# Nanobody mutations against an MmcQ/YjbR family protein

The target is an MmcQ/YjbR family DNA-binding protein from Alteromonadaceae.

Target sequence: MNFEHFIQPFITSEELALSTMMGTSCLRFKGEFVSMYFAKEESLIVKLSPNRVNELIENGEGYEFNYTKKRFKEWVLIPLDFEESFGGYVDEAIDYAKLKVD

Starting nanobody, numbered sequentially along its chain: EVQLQASGGGFVQPGGSLRLSCAASGSTDSIDNIGWFRQAPGKEREFVSAIDLENPSTSYYADSVKGRFTISRDNSKNTVYLQMNSLRAEDTATYYCAPPLVELDDDSDDYWGQGTQVTVSS

The predicted pose of the binder on its target:
Amino acid sequence: MNFEHFIQPFITSEELALSTMMGTSCLRFKGEFVSMYFAKEESLIVKLSPNRVNELIENGEGYEFNYTKKRFKEWVLIPLDFEESFGGYVDEAIDYAKLKVD
Amino acid sequence: EVQLQASGGGFVQPGGSLRLSCAASGSTDSIDNIGWFRQAPGKEREFVSAIDLENPSTSYYADSVKGRFTISRDNSKNTVYLQMNSLRAEDTATYYCAPPLVELDDDSDDYWGQGTQVTVSS
């Protein structure tokens, strides 16, 4: 999965930017984390409200993210199997980031 | 749960050197990387350097510190070091160490601890 190529159409304003963390590209809105591809789990990470994350998990569309034995309640792993849906989830995550910054 | 403690800060003149330490304790088996971050008053926290604990030859540096800072690991002590040479006034900040993805999560603010102060002034 080439995240930098995939994500480029979504960068439609100066407020949306790619940053690199440890060789991995992350999409941010005014500095707020939006999305990245997490190769270790072959999944897209999108940041959404905790309720929306739980809904996706309950519907079988995503998995919870745990890091250093802490669950990240706003993060959901969307498996590469659902790649056709990635664009929609990125749009949702951008909208969520706008609300958090506002 | 894992605990990371940064130490080794201090006062130094421009051009000087300091070595910071990041000691890991607790449940360290879940940590894949350790990163250094810094925050100056009135600024956002920024990435400084990181090391992959499974492949320590793989290390990362912010452009502003490349060639001056070196990250390394003590294999026997679960400790990561940041050797800071050729220090400048703009390196003045509180330095923190953390597993890097914590920086991207809003709910992990408690993780950052007190950090260690580095002050570069003549």

All structures and binding effects here are computed, and none has been checked by experiment.

## Round 1

Q: Is the binder with D32Y predicted to be weaker or stronger than the reference, meaning the best design so far?

A: Weaker, so the mutation is dropped. In CDR1, Asp32 forms a salt bridge with target Lys40 and a hydrogen bond to target Tyr67. Tyrosine instead lies against target Phe38, Lys40 and Tyr67 and hydrogen-bonds to Glu41, while binder Ser30 and Ile31 gain contacts nearby. These additions apparently do not make up for losing the aspartate.

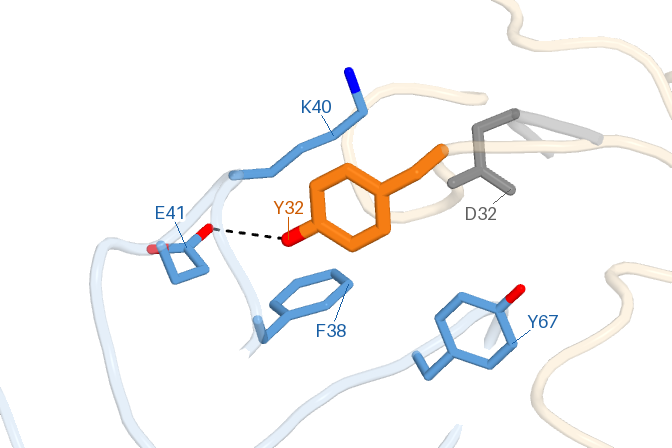
D32Y near target Phe38, Lys40, Glu41 and Tyr67, with the old side chain gray, the new one orange and target residues blue. These views use one predicted model apiece and draw its polar contacts as dashes; the text counts only contacts that most of the models share.

## Round 2

Q: Would N33F/P99T/E103D change predicted binding relative to the reference?

A: Yes, it is far weaker, with no reliable bound structure. In the reference, Asn33 of CDR1 touches target Met22. In CDR3, Pro99 rests against target Tyr67 and Thr68, and Glu103 pairs with target Arg28. Added bulk, a looser loop or a shorter acid could each be responsible.

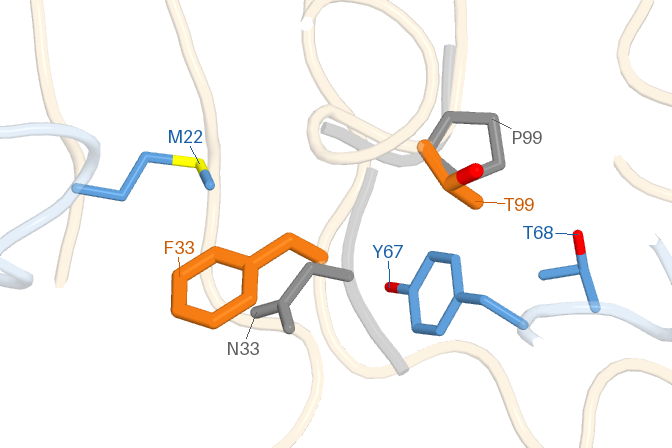
P99T and N33F with target Met22, Tyr67 and Thr68.

## Round 3

Q: What is the expected binding outcome of L101F?

A: Likely much impaired relative to the reference, and the model cannot place the variant with confidence. Leu101 in CDR3 nestles against target Met36, Phe65 and Tyr67, and its backbone hydrogen-bonds to Tyr67. Phenylalanine is also hydrophobic, so the trouble may be fitting a larger, rigid ring.

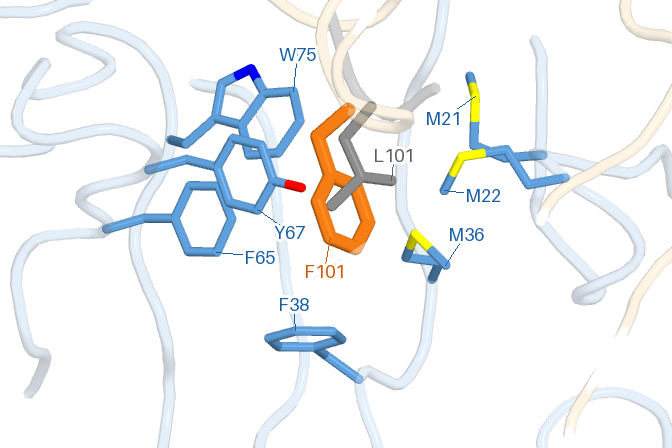
L101F among target residues including Met36, Phe65 and Tyr67.

## Round 4

Q: Weaker or stronger in the prediction: the binder with L104I?

A: Far weaker, and no dependable pose emerges. Leu104 in CDR3 fits against target Met21, Phe33 and Trp75, a hydrophobic patch on the strands. Isoleucine is the same size but branches next to the backbone, which suggests that shape matters as well as hydrophobicity.

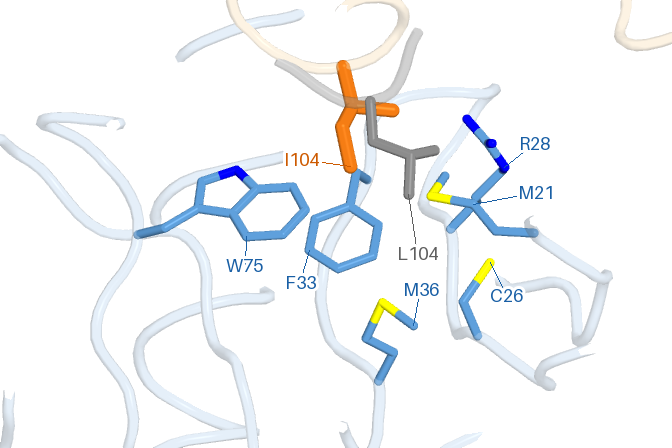
L104I with target residues including Met21, Phe33 and Trp75.

## Round 5

Q: Would L104E be expected to bind any differently from the reference?

A: Yes, far more weakly, with its placement unresolved. Glutamate would bring a charge to the nonpolar patch that binder Leu104 covers. Stripping water from a carboxylate there is probably costly.

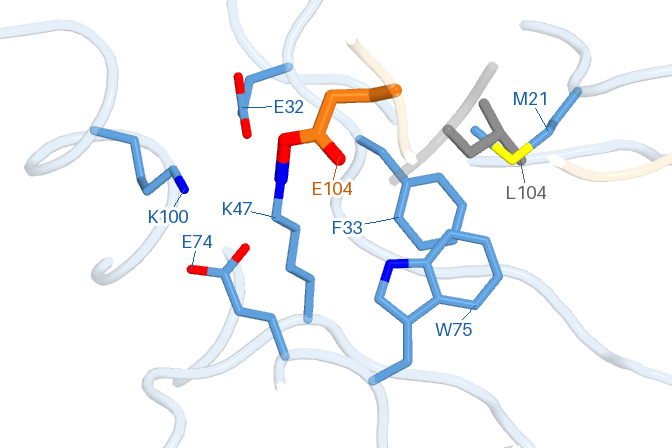
L104E with target Met21, Phe33, Trp75 and surrounding charged residues.

## Round 6

Q: How is S30Y expected to affect binding?

A: It likely improves on the reference, and it is carried forward. Ser30 in CDR1 touches the target loop at Thr68 and Lys69. Tyrosine keeps those contacts and adds a hydrogen bond to Lys69, although binder Leu101 loses touch with target Met36. A broad ring with a polar tip plausibly suits lysine's long chain and charged end.

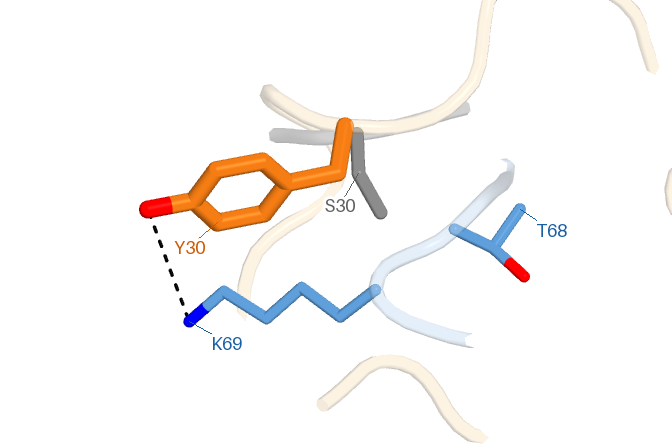
S30Y beside target Thr68 and Lys69.

## Round 7

Q: Is the binder with V102L/L104I/D107S predicted to be weaker or stronger?

A: Far weaker, with no convincing complex. These CDR3 mutations alter Val102, which meets target Tyr67, Leu104 on the hydrophobic patch, and Asp107, which has a backbone hydrogen bond with target Lys70. L104I was very damaging alone, so little can be learned about the other two.

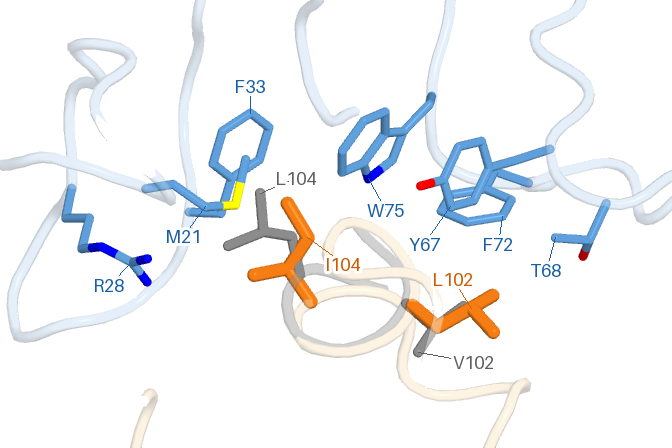
L104I and V102L with target residues including Met21, Phe33, Tyr67 and Trp75.

## Round 8

Q: Would L104Y/S108Y/Y111R leave predicted binding any different?

A: Yes, it is stronger, and this CDR3 variant becomes the reference. Tyr104 keeps leucine's contacts with target Met21, Phe33 and Trp75 and extends to Cys26, Arg28 and Met36. Binder Phe37 and Phe47 in the framework, along with Pro100, now also meet target Met21.

Position 108 only grazes the target before and after. Arg111 has no lasting contact, whereas Tyr111 hydrogen-bonded to target Thr68 and leaned on Lys70. Binder Tyr30 also loses its hydrogen bond to target Lys69. Fuller coverage of the hydrophobic patch is a plausible source of the gain, but no variant isolates it.

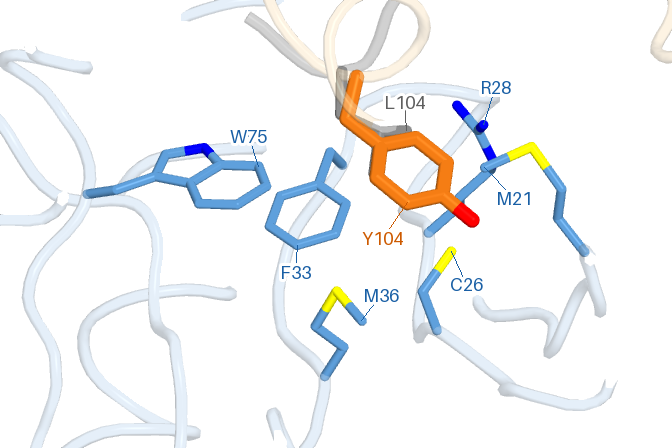
L104Y with target Met21, Cys26, Arg28, Phe33, Met36 and Trp75.

## Round 9

Q: What binding outcome is expected for Y30G?

A: Likely impaired relative to the reference, so Tyr30 stays. Its ring lies along target Thr68 and Lys69, while glycine only brushes Thr68. Since the hydrogen bond was already gone, this suggests that the ring's surface contact is useful in itself, though glycine may also loosen CDR1.

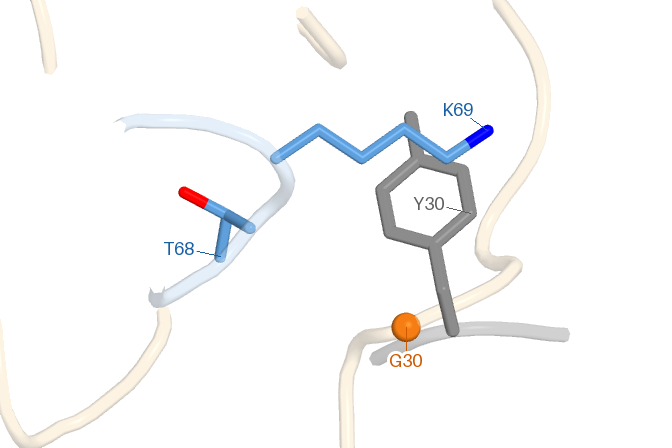
Y30G next to target Thr68 and Lys69.

## Round 10

Q: Weaker or stronger, as modeled: the binder with Y30L/D32P/L101M?

A: Far weaker, and its position on the target is uncertain. The mutations remove the Tyr30 ring from target Thr68 and Lys69 and replace Leu101 against target Phe65 and Tyr67. Binder Asp32 now has little target contact, but proline could distort CDR1. The effects cannot be separated.

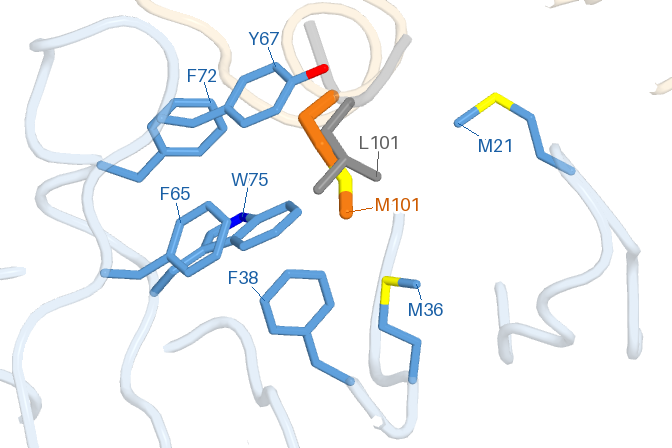
L101M with target residues including Met36, Phe65 and Tyr67.

## Round 11

Q: Would A50F/Y104S be expected to bind differently from the reference?

A: Yes, far more weakly, without a trustworthy pose. Ala50 in CDR2 sits against target Met22, where phenylalanine may be too bulky. Serine at binder position 104 would leave much of the hydrophobic patch uncovered. Either could account for the loss.

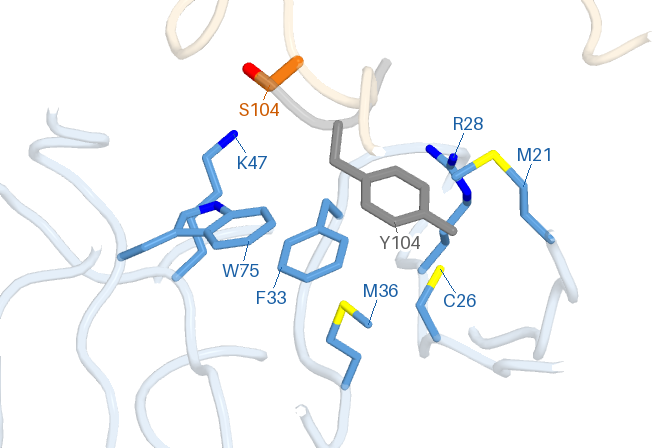
Y104S, overlaid on the earlier design's pose, with target residues including Met21, Phe33 and Trp75.

## Round 12

Q: What is the expected effect of D105E/D106S on binding?

A: Likely improved relative to the reference, and both CDR3 mutations are kept. Asp105 touched target Phe72. The longer Glu105 retains that contact, forms a salt bridge with target Lys47 and hydrogen-bonds to Trp75, though it lies near the acidic Glu74.

Asp106 paired with target Lys47 and Lys100 but was close to the like charges of Glu32 and Glu74. Ser106 makes only faint contact. Binder Asp107 now pairs with target Lys100, and binder Tyr108 hydrogen-bonds to the backbone of target Arg71. Both lysines thus keep partners with one less acid in the loop, which may explain the joint gain.

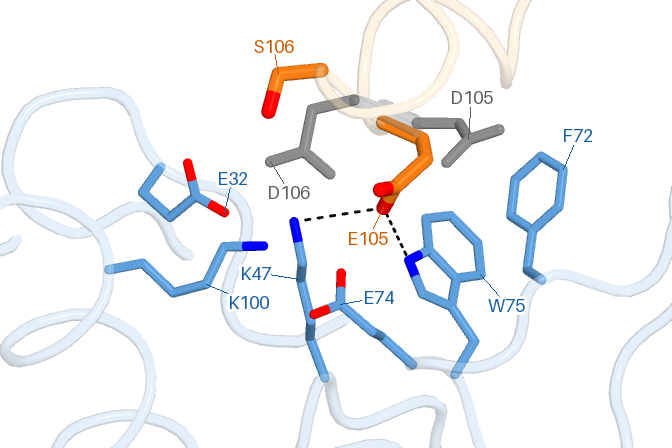
D105E and D106S with target Glu32, Lys47, Phe72, Glu74, Trp75 and Lys100.

## Round 13

Q: Is the binder with Y30P/D107T/Y108R predicted to be weaker or stronger?

A: Far weaker, and the model settles on no clear arrangement. The binder gives up the Tyr30 ring, the Asp107 salt bridge with target Lys100, and the Tyr108 ring against target Phe72. Arginine also adds positive charge near a lysine-rich target loop. No single cause can be assigned.

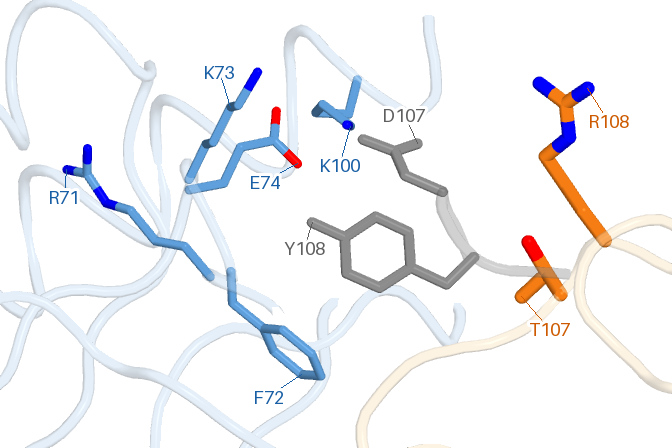
Y108R and D107T, overlaid on the earlier design's pose, with target Arg71, Phe72, Glu74 and Lys100.

## Round 14

Q: Would D32N make any difference to predicted binding?

A: Yes, it is far weaker, with no reliable docking. Binder Asp32 only skims target Lys40 and Tyr67 in the reference, so the contacts do not explain so large a loss. Asparagine is similar in size but neutral, hinting that the charge matters, perhaps at longer range or for the shape of CDR1.

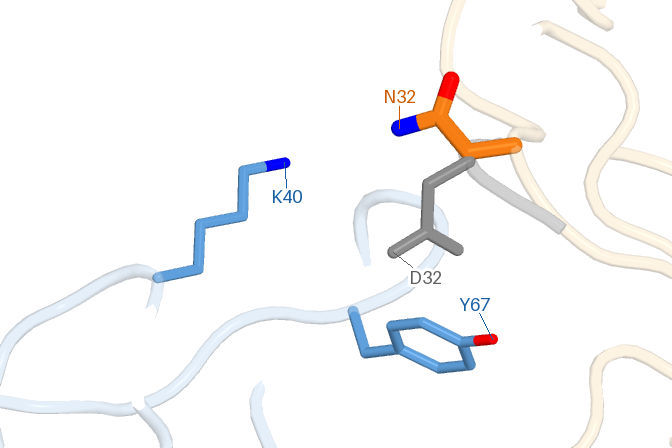
D32N near target Lys40 and Tyr67.

## Round 15

Q: How is Y30K/Y104S/R111K expected to compare in binding?

A: Likely much impaired relative to the reference, with the complex poorly defined. Binder Lys30 would put a positive charge by target Lys69, and Ser104 lacks the ring that covers the hydrophobic patch. Lys111 keeps the charge of Arg111, which now lies against target Lys70. The first two look more disruptive, but neither is tested alone.

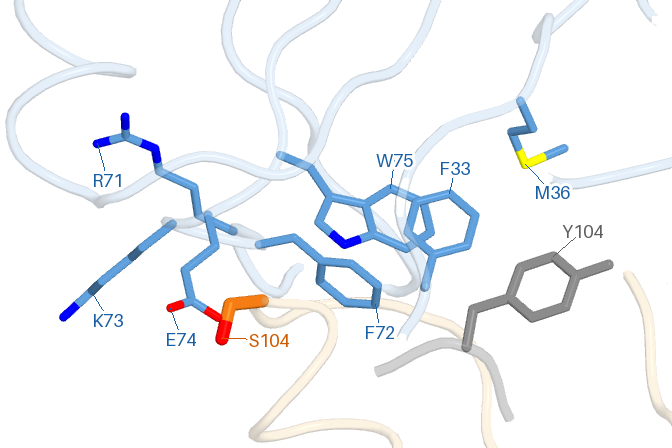
Y104S, overlaid on the earlier design's pose, with target residues including Phe33, Met36 and Trp75.

## Round 16

Q: Weaker or stronger by prediction: the binder with Y30V/Y104D?

A: Far weaker, and no credible pose is found. Valine offers less surface to target Thr68 and Lys69, while aspartate brings a short, charged side chain to the hydrophobic patch. The result agrees with L104E, although Y30V may contribute.

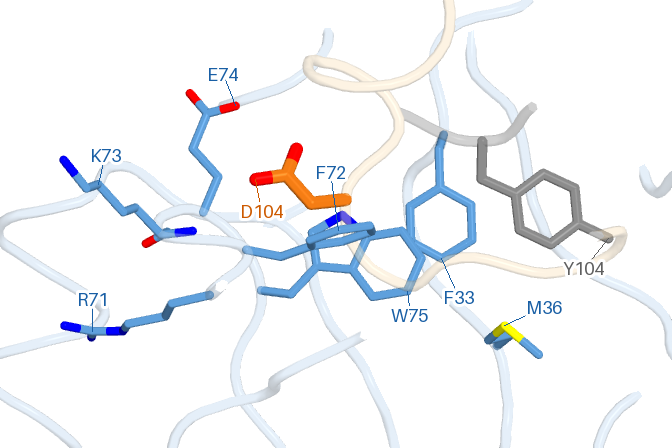
Y104D, overlaid on the earlier design's pose, with target residues including Phe33, Met36 and Trp75.

## Round 17

Q: Would Y30F/S106D/Y108K be expected to bind any differently?

A: Yes, far more weakly, and its contacts cannot be reliably modeled. Phe30 lacks only tyrosine's hydroxyl. Asp106 returns an acid near target Glu32, now alongside binder Glu105, and Lys108 replaces the ring touching target Phe72. Charge repulsion and lost packing are both possible, so this does not show that the hydroxyl is needed.

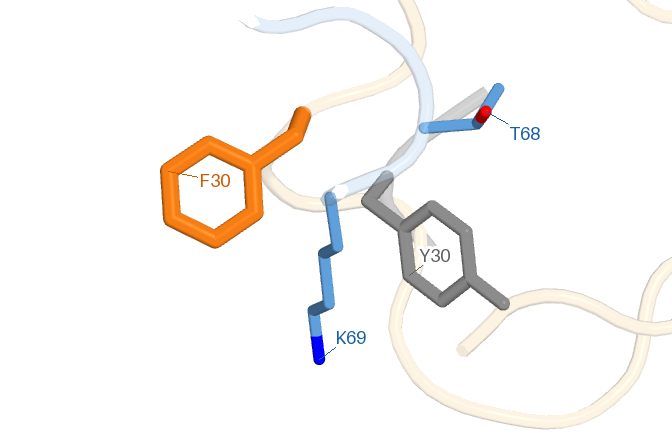
Y30F beside target Thr68 and Lys69.

## Round 18

Q: What is the expected binding outcome of L101G?

A: Likely much impaired relative to the reference, with no well-supported bound structure. Glycine could still make the backbone hydrogen bond to target Tyr67, but it has no side chain to set against Phe65 and Tyr67. Together with L101F, this points to a need for a closely fitting side chain.

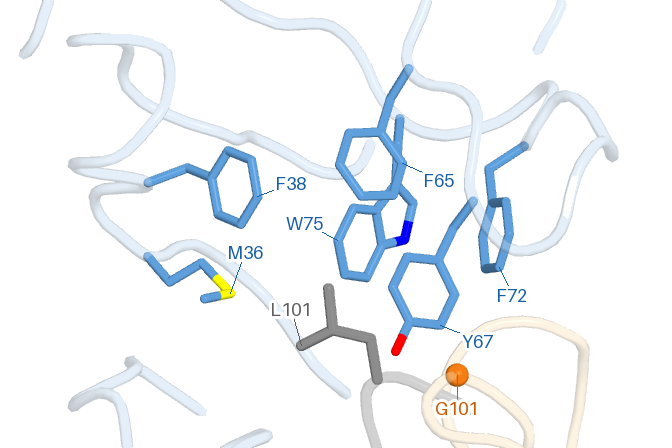
L101G with target residues including Phe65 and Tyr67.

## Round 19

Q: Is the binder with L101F/D107L predicted to be weaker or stronger?

A: Far weaker, and its placement is again uncertain. Phenylalanine replaces the leucine against target Phe65 and Tyr67, and Leu107 cannot form a salt bridge with target Lys100. L101F alone was already very damaging in the starting design, so the cost of D107L remains unknown.

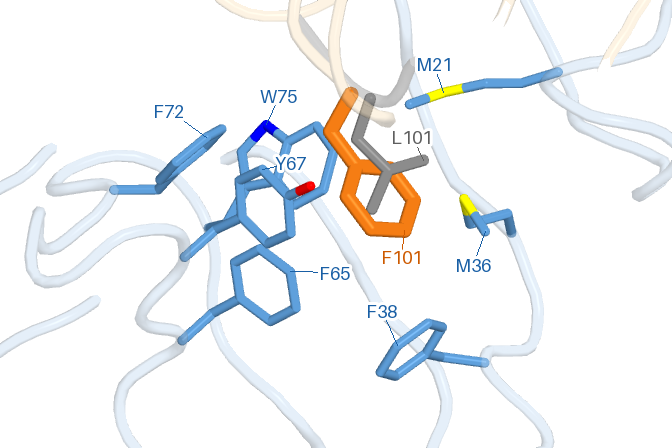
L101F among target residues including Phe38, Phe65 and Tyr67.

## The best design and what the target wants

The best design comes from round 12 and carries S30Y/L104Y/D105E/D106S/S108Y/Y111R. It is predicted to bind far better than the starting nanobody, with a confidently modeled interface.

Final sequence: EVQLQASGGGFVQPGGSLRLSCAASGSTDYIDNIGWFRQAPGKEREFVSAIDLENPSTSYYADSVKGRFTISRDNSKNTVYLQMNSLRAEDTATYYCAPPLVEYESDYDDRWGQGTQVTVSS

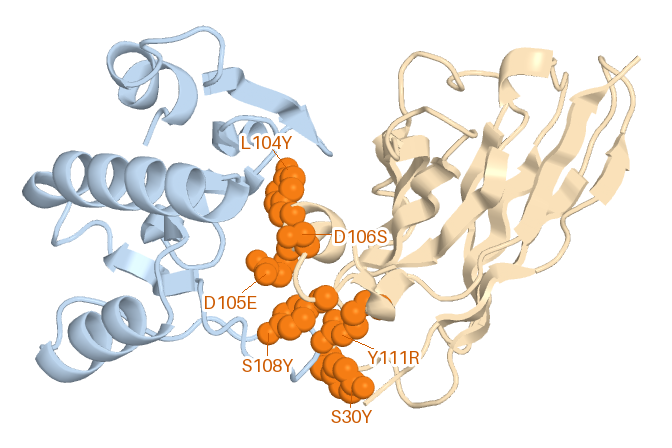
The whole final complex, with the target pale blue, the binder pale orange and side chains that differ from the start as orange spheres.

The predictions favor a well-fitted hydrophobic center in CDR3: leucine at binder position 101 against target Phe65 and Tyr67, and tyrosine at 104 across the patch around Met21, Phe33 and Trp75. Leucine is also accommodated at 104, and tyrosine's advantage is seen only alongside other mutations. Binder Asn33, Phe37, Phe47, Ala50, Tyr60 and Pro100 surround target Met21 and Met22, though their individual contributions are untested.

Around that center, the models favor binder Tyr30 against target Thr68 and Lys69, and retaining binder Asp32. The best design places acids at 103, 105 and 107 opposite target Arg28, Lys47 and Lys100, with a neutral serine at 106 and Tyr108 against target Phe72.

The predictions argue against phenylalanine or glycine at binder position 101, isoleucine or glutamate at 104, glycine at 30, and tyrosine or asparagine at 32. Serine or aspartate at 104 and a return to aspartate at 106 also look unfavorable, though that evidence comes only from combined mutations.